The target is a bacterial protein annotated as a HicB-like antitoxin domain-containing protein.

Target sequence: MKIFNYNIFLRPEPEGGYTVFVPSLPGCITYGKDIAEAREMAKDAIGAYLHVLKKEGKSIPTDDQSIVASVQIKSYRGRQEQHQRVYA

Starting nanobody (numbered sequentially, not by an antibody scheme): QVQLVESGGGLVQAGDSLRLSCAASGLTSSTLAMGWFRQAPGREREFVASIDLIVGATYGTDSVKGRFAISRDNAKNTMYLQMNSLKPEDTAVYYCAAWTEVTDLDLRRYWGQGTQVTVSS

Predicted structure:
């Protein structure tokens, strides 16, 4: 009846497929072999998680007011830590 | 370090039950979930079931729903997979896994060595 929105995060795995987790529901983690399966498994995992929360009388978080954002940070990719440049 | 050791595999007949155990050590508050994967010869490793370590919710893939149940004994840091009504297609090496949050949105997945389950028809 009620619609709840949850953001999911899909992390590609070295063997293929994606680990799926739901940041607003700590521990709600599953896996899908591709993006389509990952979405379906996320829905089922979220449903199970919410069922336990309701059964225990706990509050139900949602992502209705959550904001997803990205920031850029300098990376040490391919470079070791800065070496001292010049010694006098 | 998270270390995972599976046990309880073996040779059984179709229709039998078997209970796998995963003894975990080195778990921290950053370990958010545990689960089972399996790999049959010549196939890719596939997800079986998981249990979150925060509220205890469980989820399993469609092919095992109604037959397999995942559970955890918090006092022993041991996860279980109860496998009922086993079929030959359940034959596989079963691996325990744990997901530990290294940083925000960065999960590391740890694996056990695997335990062989063979179901003869």
């Amino acid at each position: 009846m009620k619609i709840f929105n949850y953001n999911i995060f899909l992390r590609p795995e070295p063997e293929g497929g994606y680990t799926v987790f739901v940041p607003s529901l700590p521990g709600c983690i599953t896996y899908g072999k591709d993006i389509a399966e990952a979405r379906e498994m996320a829905k089922d995992a979220i449903g199970a998680y919410l069922h336990v929360l309701k059964k225990e009388g706990k509050s139900i978080p949602t992502d209705d007011q959550s904001i997803v954002a990205s920031v850029q940070i300098k990376s040490y990719r391919g470079r070791q830590e800065q070496h001292q440049r010049v010694y006098a | 370090q998270v270390q995972l050791v599976e046990s309880g595999g073996g040779l059984v007949q179709a229709g039998d039950s078997l209970r796998l155990s995963c003894a975990a050590s080195g778990l921290t508050s950053s370990t958010l979930a545990m689960g089972w994967f399996r790999q049959a010869p010549g196939r890719e490793r596939e997800f079986v079931a998981s249990i979150d370590l925060i509220v205890g919710a469980t989820y399993g893939t469609d092919s095992v729903k109604g037959r397999f149940a995942i559970s955890r004994d918090n006092a022993k840091n041991t996860m279980y997979l109860q496998m009922n009504s086993l079929k030959p297609e359940d034959t596989a090496v079963y691996y325990c896994a744990a997901w530990t949050e290294v940083t925000d949105l960065d999960l590391r997945r740890y694996w056990g060595q695997g335990t062989q389950v063979t179901v003869s028809s």

All structures and effects on binding described here come from computed models of the complex, not from measurements.

## Design 1: Positions 55, 107 and 109

V55I + L107Y + R109Y makes the nanobody less likely to bind, by the model, and the starting sequence remains the working design. Originally, Val55 in CDR2 rests on target Tyr49 and Val52. In CDR3, Leu107 lies against target Phe21 and Ile29, and Arg109 forms salt bridges with target Glu13 and Glu15. The variant has no reliable placement, so no single replacement can be blamed.

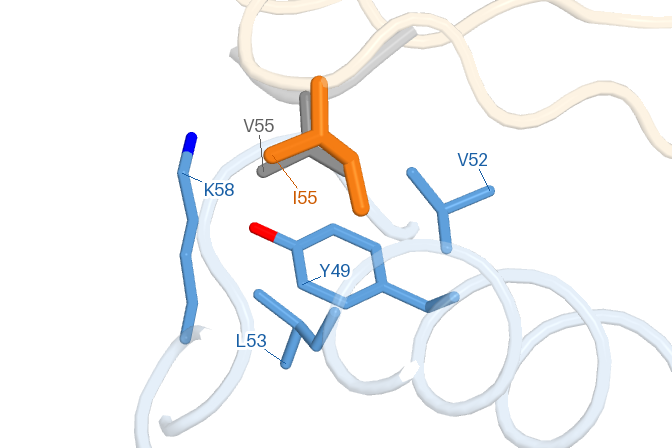
V55I near target Tyr49 and Val52, with the old side chain gray, the new one orange and target residues blue. The close-ups each come from a single predicted structure, whose polar contacts are dashed; the text counts only contacts that most of the models share.

## Design 2: Phenylalanine at 105

L105F leaves the modelled interaction about as strong as before and is not kept. Leu105 in CDR3 touches target Phe21 and Pro23, whereas the larger ring finds no lasting partner. The leucine's contacts therefore seem dispensable.

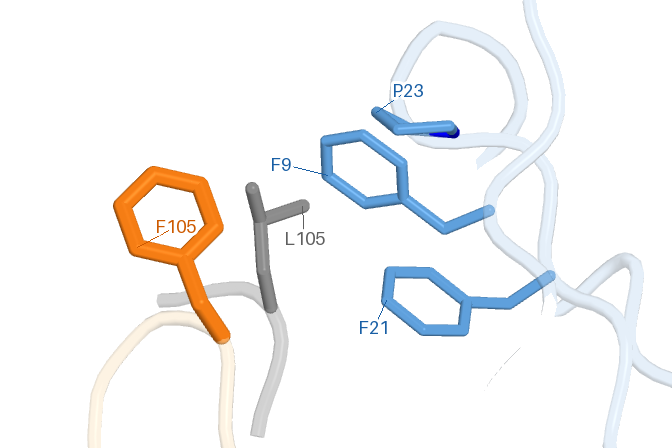
L105F with target Phe9, Phe21 and Pro23.

## Design 3: Glutamate at 99

W99E is predicted to destabilize the complex and is dropped. Trp99 in CDR3 lies against target Thr19 and Ile29 and hydrogen-bonds to the threonine. With glutamate, the model cannot dock the binder convincingly. Probably a small, charged side chain cannot replace a ring that both covers nonpolar surface and donates a hydrogen bond.

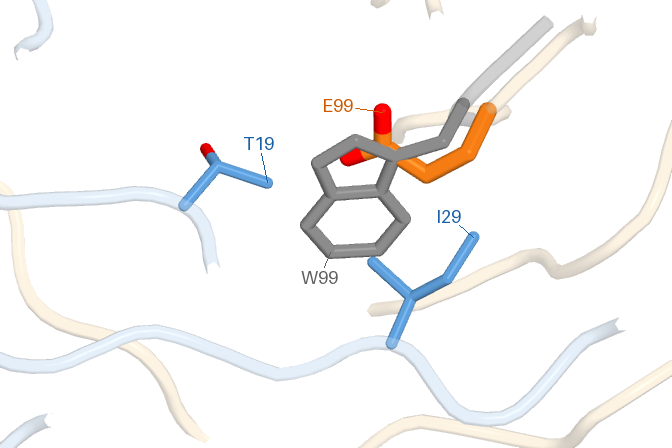
W99E with target Thr19 and Ile29.

## Design 4: Isoleucine at 105

L105I is predicted to be harmless but brings no gain, so leucine stays. The isoleucine only grazes target Phe9 and Phe21, again suggesting that close packing here matters little.

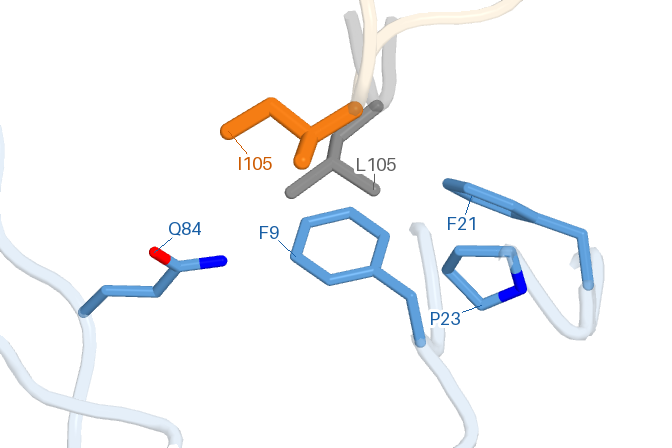
L105I with target Phe9, Phe21 and Pro23.

## Design 5: Positions 54, 58 and 105

With I54V + T58N + L105A, predicted binding is essentially unchanged, as is the working design. In CDR2, valine keeps the contact of Ile54 with target Pro26, and residue 58 merely brushes target Ala48 in either form. Alanine at 105 gives up the leucine's contacts without an evident net cost.

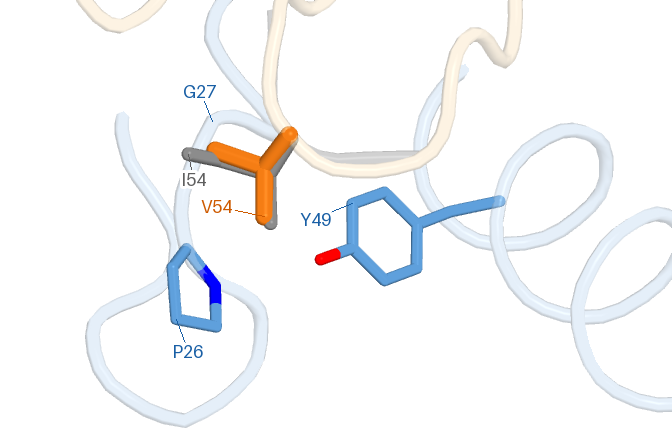
I54V with target Pro26, Gly27 and Tyr49.

## Design 6: Positions 50, 52 and 107

The modelled interaction gets weaker with S50D + D52Y + L107F, and the set is discarded. In the working design, Ser50 of CDR2 hydrogen-bonds to the backbone of target Ile29, and Asp52 sits against target Gly27 and Tyr49. All three new side chains are larger, so crowding is plausible, but no dependable structure emerges to show it.

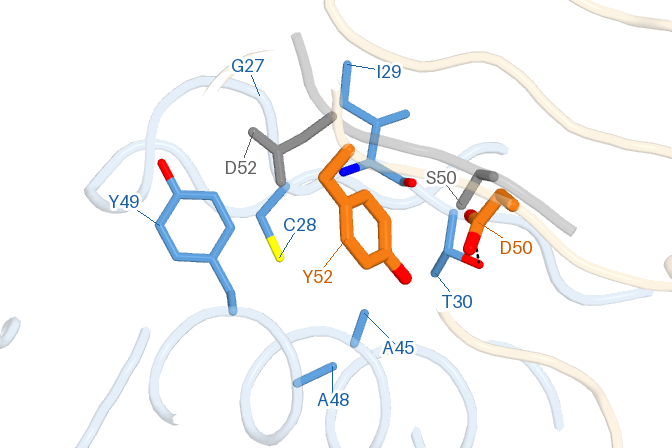
D52Y and S50D with target Gly27, Ile29 and Tyr49.

## Design 7: Aspartate at 107

L107D is predicted to be harmful and is not adopted. The aspartate trades the leucine's packing on target Phe21 and Ile29 for a salt bridge with target Arg11, while binder Asp106 loses its own bridge to that arginine. Binder Val102 takes over from Leu105 against target Phe21. The likely cost is that a hydrophobic contact is surrendered merely to relocate an ion pair.

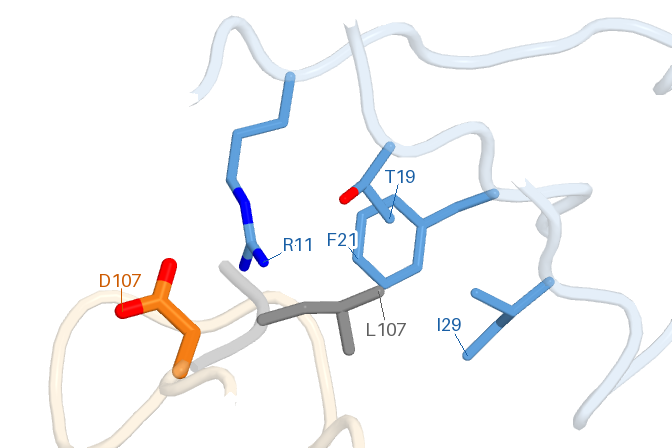
L107D with target Arg11, Phe21 and Ile29.

## Design 8: Asparagine at 59

Y59N strengthens the modelled interaction and gives a new working design. Tyr59 in CDR2 lies along Met41, Asp44 and Ala45 of the target helix, hydrogen-bonding to Asp44. Asparagine gives up Met41 but keeps that bond and the Ala45 contact, and adds a hydrogen bond to Thr30 on a target strand. A close approach between binder Asp62 and the like-charged target Asp44 also disappears. The compact amide seems well suited to linking strand and helix.

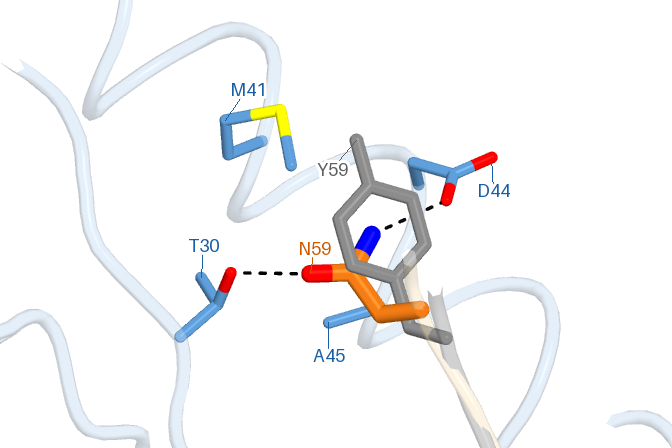
Y59N with target Thr30, Met41, Asp44 and Ala45.

## Design 9: Asparagine at 52

D52N is predicted to stabilize the complex and joins Y59N in the working design. Asparagine retains the aspartate's contacts with target Gly27 and Tyr49 and adds hydrogen bonds to the backbone of target Pro26 and Gly27, although binder Val55 slips away from target Val52. An amide can donate hydrogen bonds to backbone carbonyls, which a charged carboxylate cannot, and this probably explains the gain.

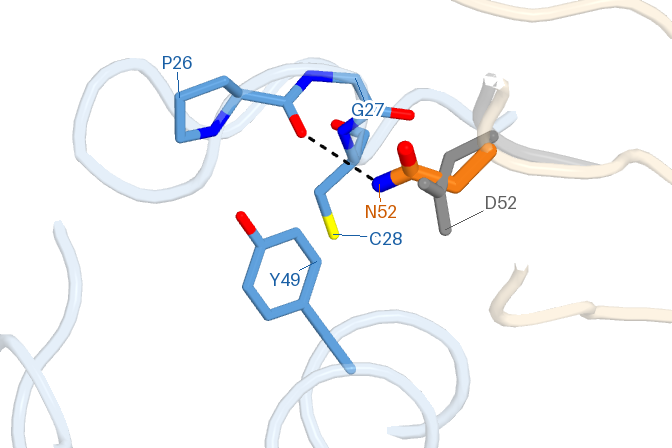
D52N with target Pro26, Gly27 and Tyr49.

## Design 10: Proline at 52

N52P makes binding far less likely, by the model, so asparagine stays. Proline still touches target Gly27 and Tyr49, and binder Val55 and Ala57 gain contact with target Val52, but both hydrogen bonds to the target loop vanish. Packing apparently cannot replace them, and the rigid ring may also strain CDR2.

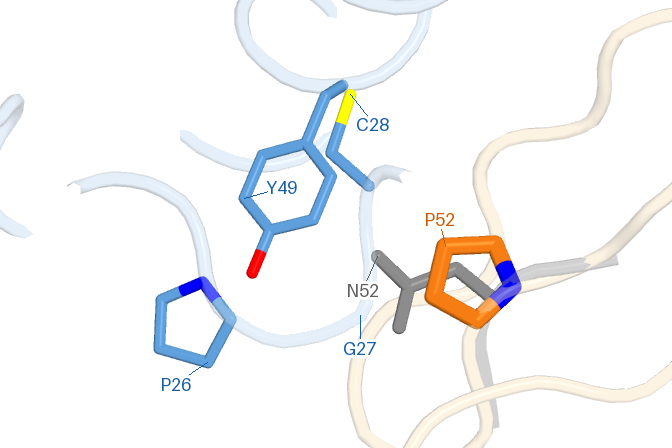
N52P with target Pro26, Gly27 and Tyr49.

## Design 11: Glutamine at 109

R109Q has no appreciable effect on predicted binding and is not retained. The salt bridges to target Glu13 and Glu15 give way to glancing contacts with target Arg11, Glu13 and Thr19. These ion pairs may be worth little because water competes for the charges.

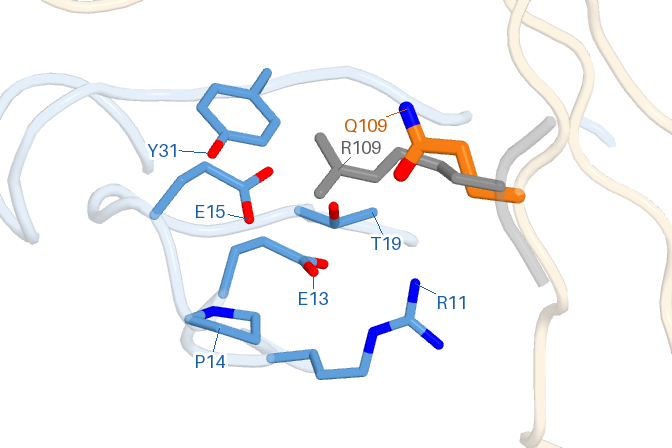
R109Q with target Arg11, Glu13, Glu15 and Thr19.

## Design 12: Arginine at 59

N59R weakens the modelled interaction and is set aside. Arginine keeps a hydrogen bond to target Thr30 and forms a salt bridge with target Asp44, but binder Ser50 loses its bond to the backbone of target Ile29. The long side chain may disturb the neighboring fit more than its charge repays.

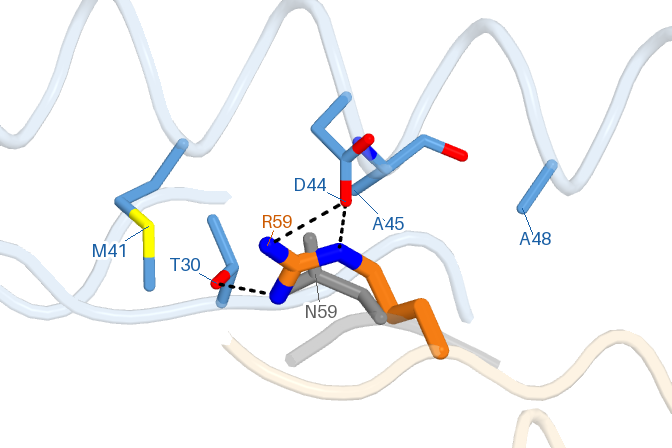
N59R with target Thr30, Asp44 and Ala45.

## Design 13: Positions 57, 59 and 109

A57V + N59T + R109G is predicted to be very harmful, and none of it is kept. The set enlarges Ala57, which in CDR2 sits against target Ala48 and Tyr49, and removes both the Asn59 amide and the Arg109 charge. No trustworthy arrangement results, and the three effects cannot be separated.

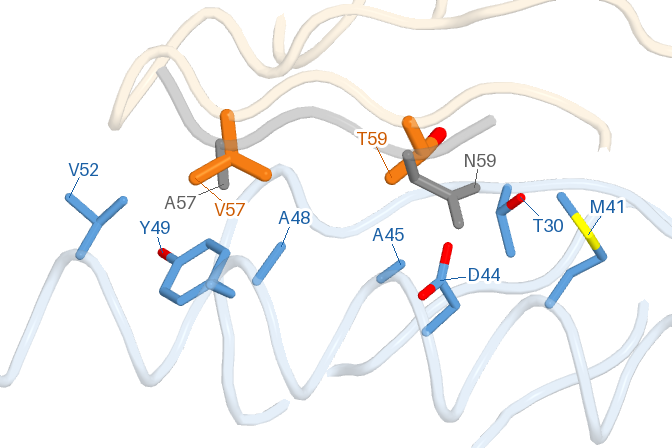
N59T and A57V with target Thr30, Asp44, Ala48 and Tyr49.

## Design 14: Tyrosine at 57

With A57Y, the modelled interaction gets much weaker, so alanine remains. Tyrosine contacts target Ala45 and Ala48 instead of Ala48 and Tyr49. Binder Ser50 and Asn52 lose their hydrogen bonds to the backbone of target Ile29 and Pro26, respectively. The ring appears too bulky to sit against the helix without displacing CDR2.

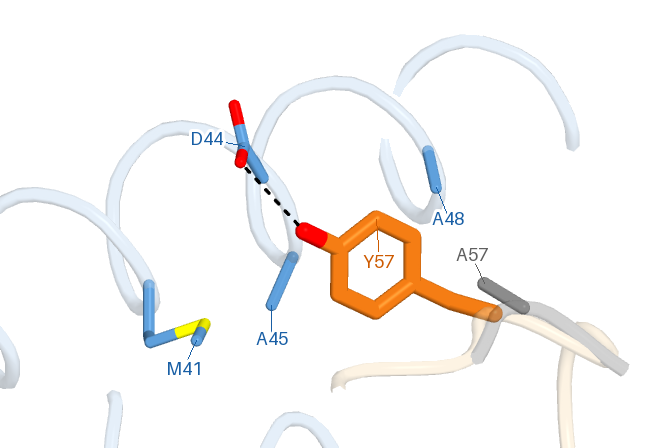
A57Y with target Ala45 and Ala48, the old binder laid onto the new pose.

## Design 15: Positions 55, 104 and 105

V55I + D104S + L105T is more likely to bind, by the model, and becomes the working design. Val55 touches only target Tyr49 at this stage, while the longer isoleucine also reaches target Val52. In CDR3, Asp104 has no regular partner, and serine just brushes target Phe21 and Pro23. Leu105, by now against target Phe9 and Phe21, becomes a threonine touching Phe9 alone. Fuller coverage of the helix or removal of a charge could help, but no replacement is tested separately.

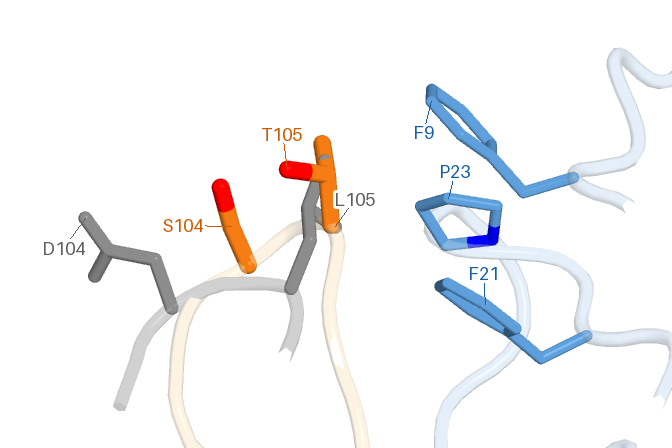
L105T and D104S with target Phe9, Phe21 and Pro23.

## Design 16: Serine at 109

R109S is predicted to be neutral, and arginine is retained. Serine exchanges the bridges to target Glu13 and Glu15 for a hydrogen bond to target Arg11. The binder's Trp99 also loses its hydrogen bond to target Thr19, and Asp106 its bridge to target Arg11. The contacts do not explain why these losses cost so little.

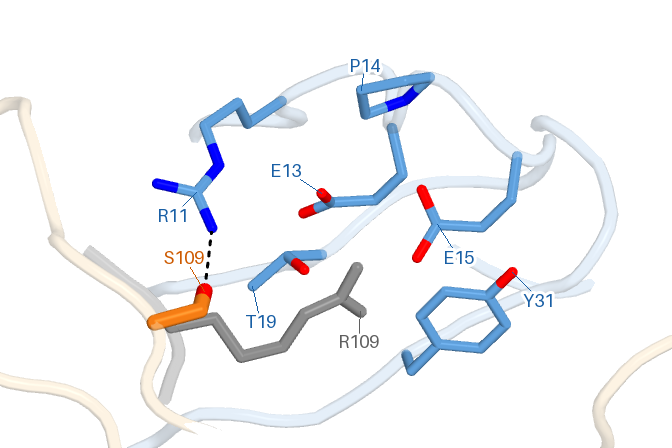
R109S with target Arg11, Glu13 and Glu15.

## Design 17: Leucine at 33

A33L is predicted to destabilize the complex and is not carried forward. Ala33 in CDR1 rests on target Ile29; leucine also reaches target Thr30, and the binder shifts position. New contacts form, including a hydrogen bond from binder Thr61 to target Glu37, but Ser50 loses its bond to target Ile29 and Asn52 its bond to target Pro26. There seems to be little spare room here.

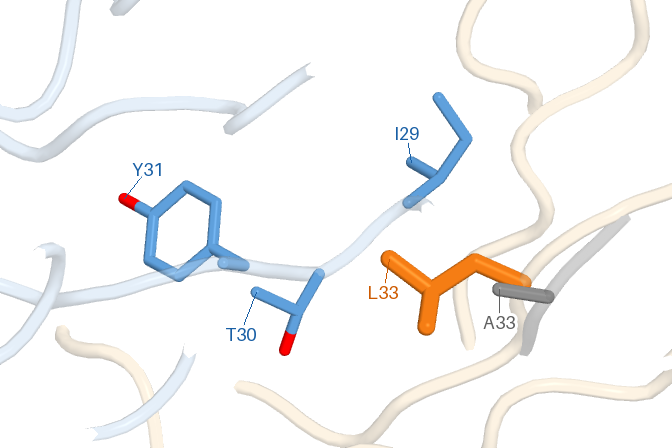
A33L with target Ile29 and Thr30, the old binder laid onto the new pose.

## Design 18: Valine at 58

T58V makes no real difference to the modelled interaction, and threonine stays. Both side chains only skim target Ala48, so the hydroxyl appears unimportant for recognition.

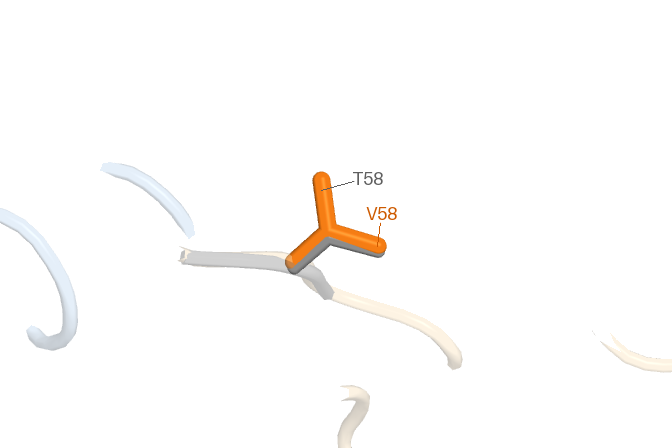
T58V, with no target residue close enough to be drawn.

## Design 19: Alanine at 59

N59A lowers the likelihood of binding, by the model, and leaves the working design as it was. Alanine keeps the contact with target Ala45 but cannot hydrogen-bond to target Thr30 or Asp44. This suggests that asparagine is favored for its polar bonds as well as its modest size.

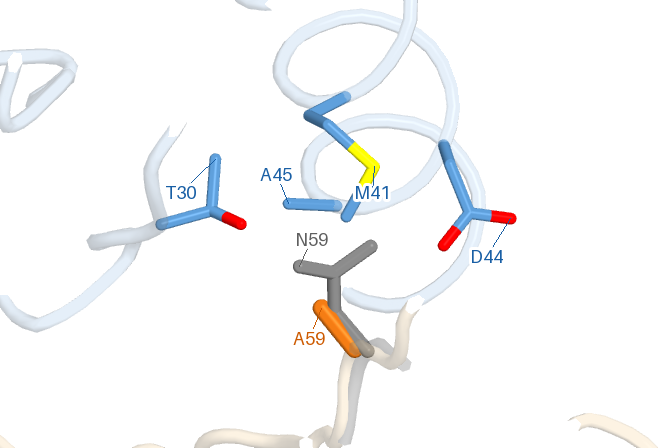
N59A with target Thr30, Asp44 and Ala45.

## The final design and the target's preferences

The best overall is design 15, carrying D52N + V55I + Y59N + D104S + L105T. Its interface is modelled with confidence, and it is predicted to be far more likely to bind than the starting nanobody.

Final sequence: QVQLVESGGGLVQAGDSLRLSCAASGLTSSTLAMGWFRQAPGREREFVASINLIIGATNGTDSVKGRFAISRDNAKNTMYLQMNSLKPEDTAVYYCAAWTEVTSTDLRRYWGQGTQVTVSS

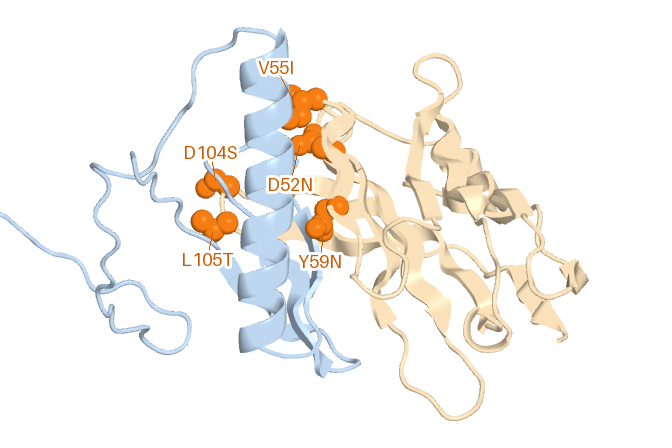
The whole final complex, with the target pale blue, the binder pale orange and side chains that differ from the start as orange spheres.

The predictions favor compact hydrogen-bonding side chains in CDR2: Asn52 against the backbone of target Pro26 and Gly27, and Asn59 between target Thr30 and Asp44. The neighboring bond from Ser50 to the backbone of target Ile29 is lost in several weaker models.

They also favor nonpolar cover for the target's strands, with Trp99 on Thr19 and Ile29, and Leu107 on Phe21 and Ile29. Framework Phe37 and Phe47 lie on target Tyr31, and Lys65 pairs with target Asp44, though these are never varied. Ile55 suits target Tyr49 and Val52, but its benefit cannot be separated from that of Ser104 and Thr105. Binder positions 58, 105 and 109 are comparatively tolerant.

The models argue against bulk at binder positions 33 and 57, acidic residues at 99 and 107, proline at 52, and arginine or alanine at 59. On this surface, a new salt bridge or a larger side chain is not predicted to pay when it disrupts existing hydrogen bonds or hydrophobic packing.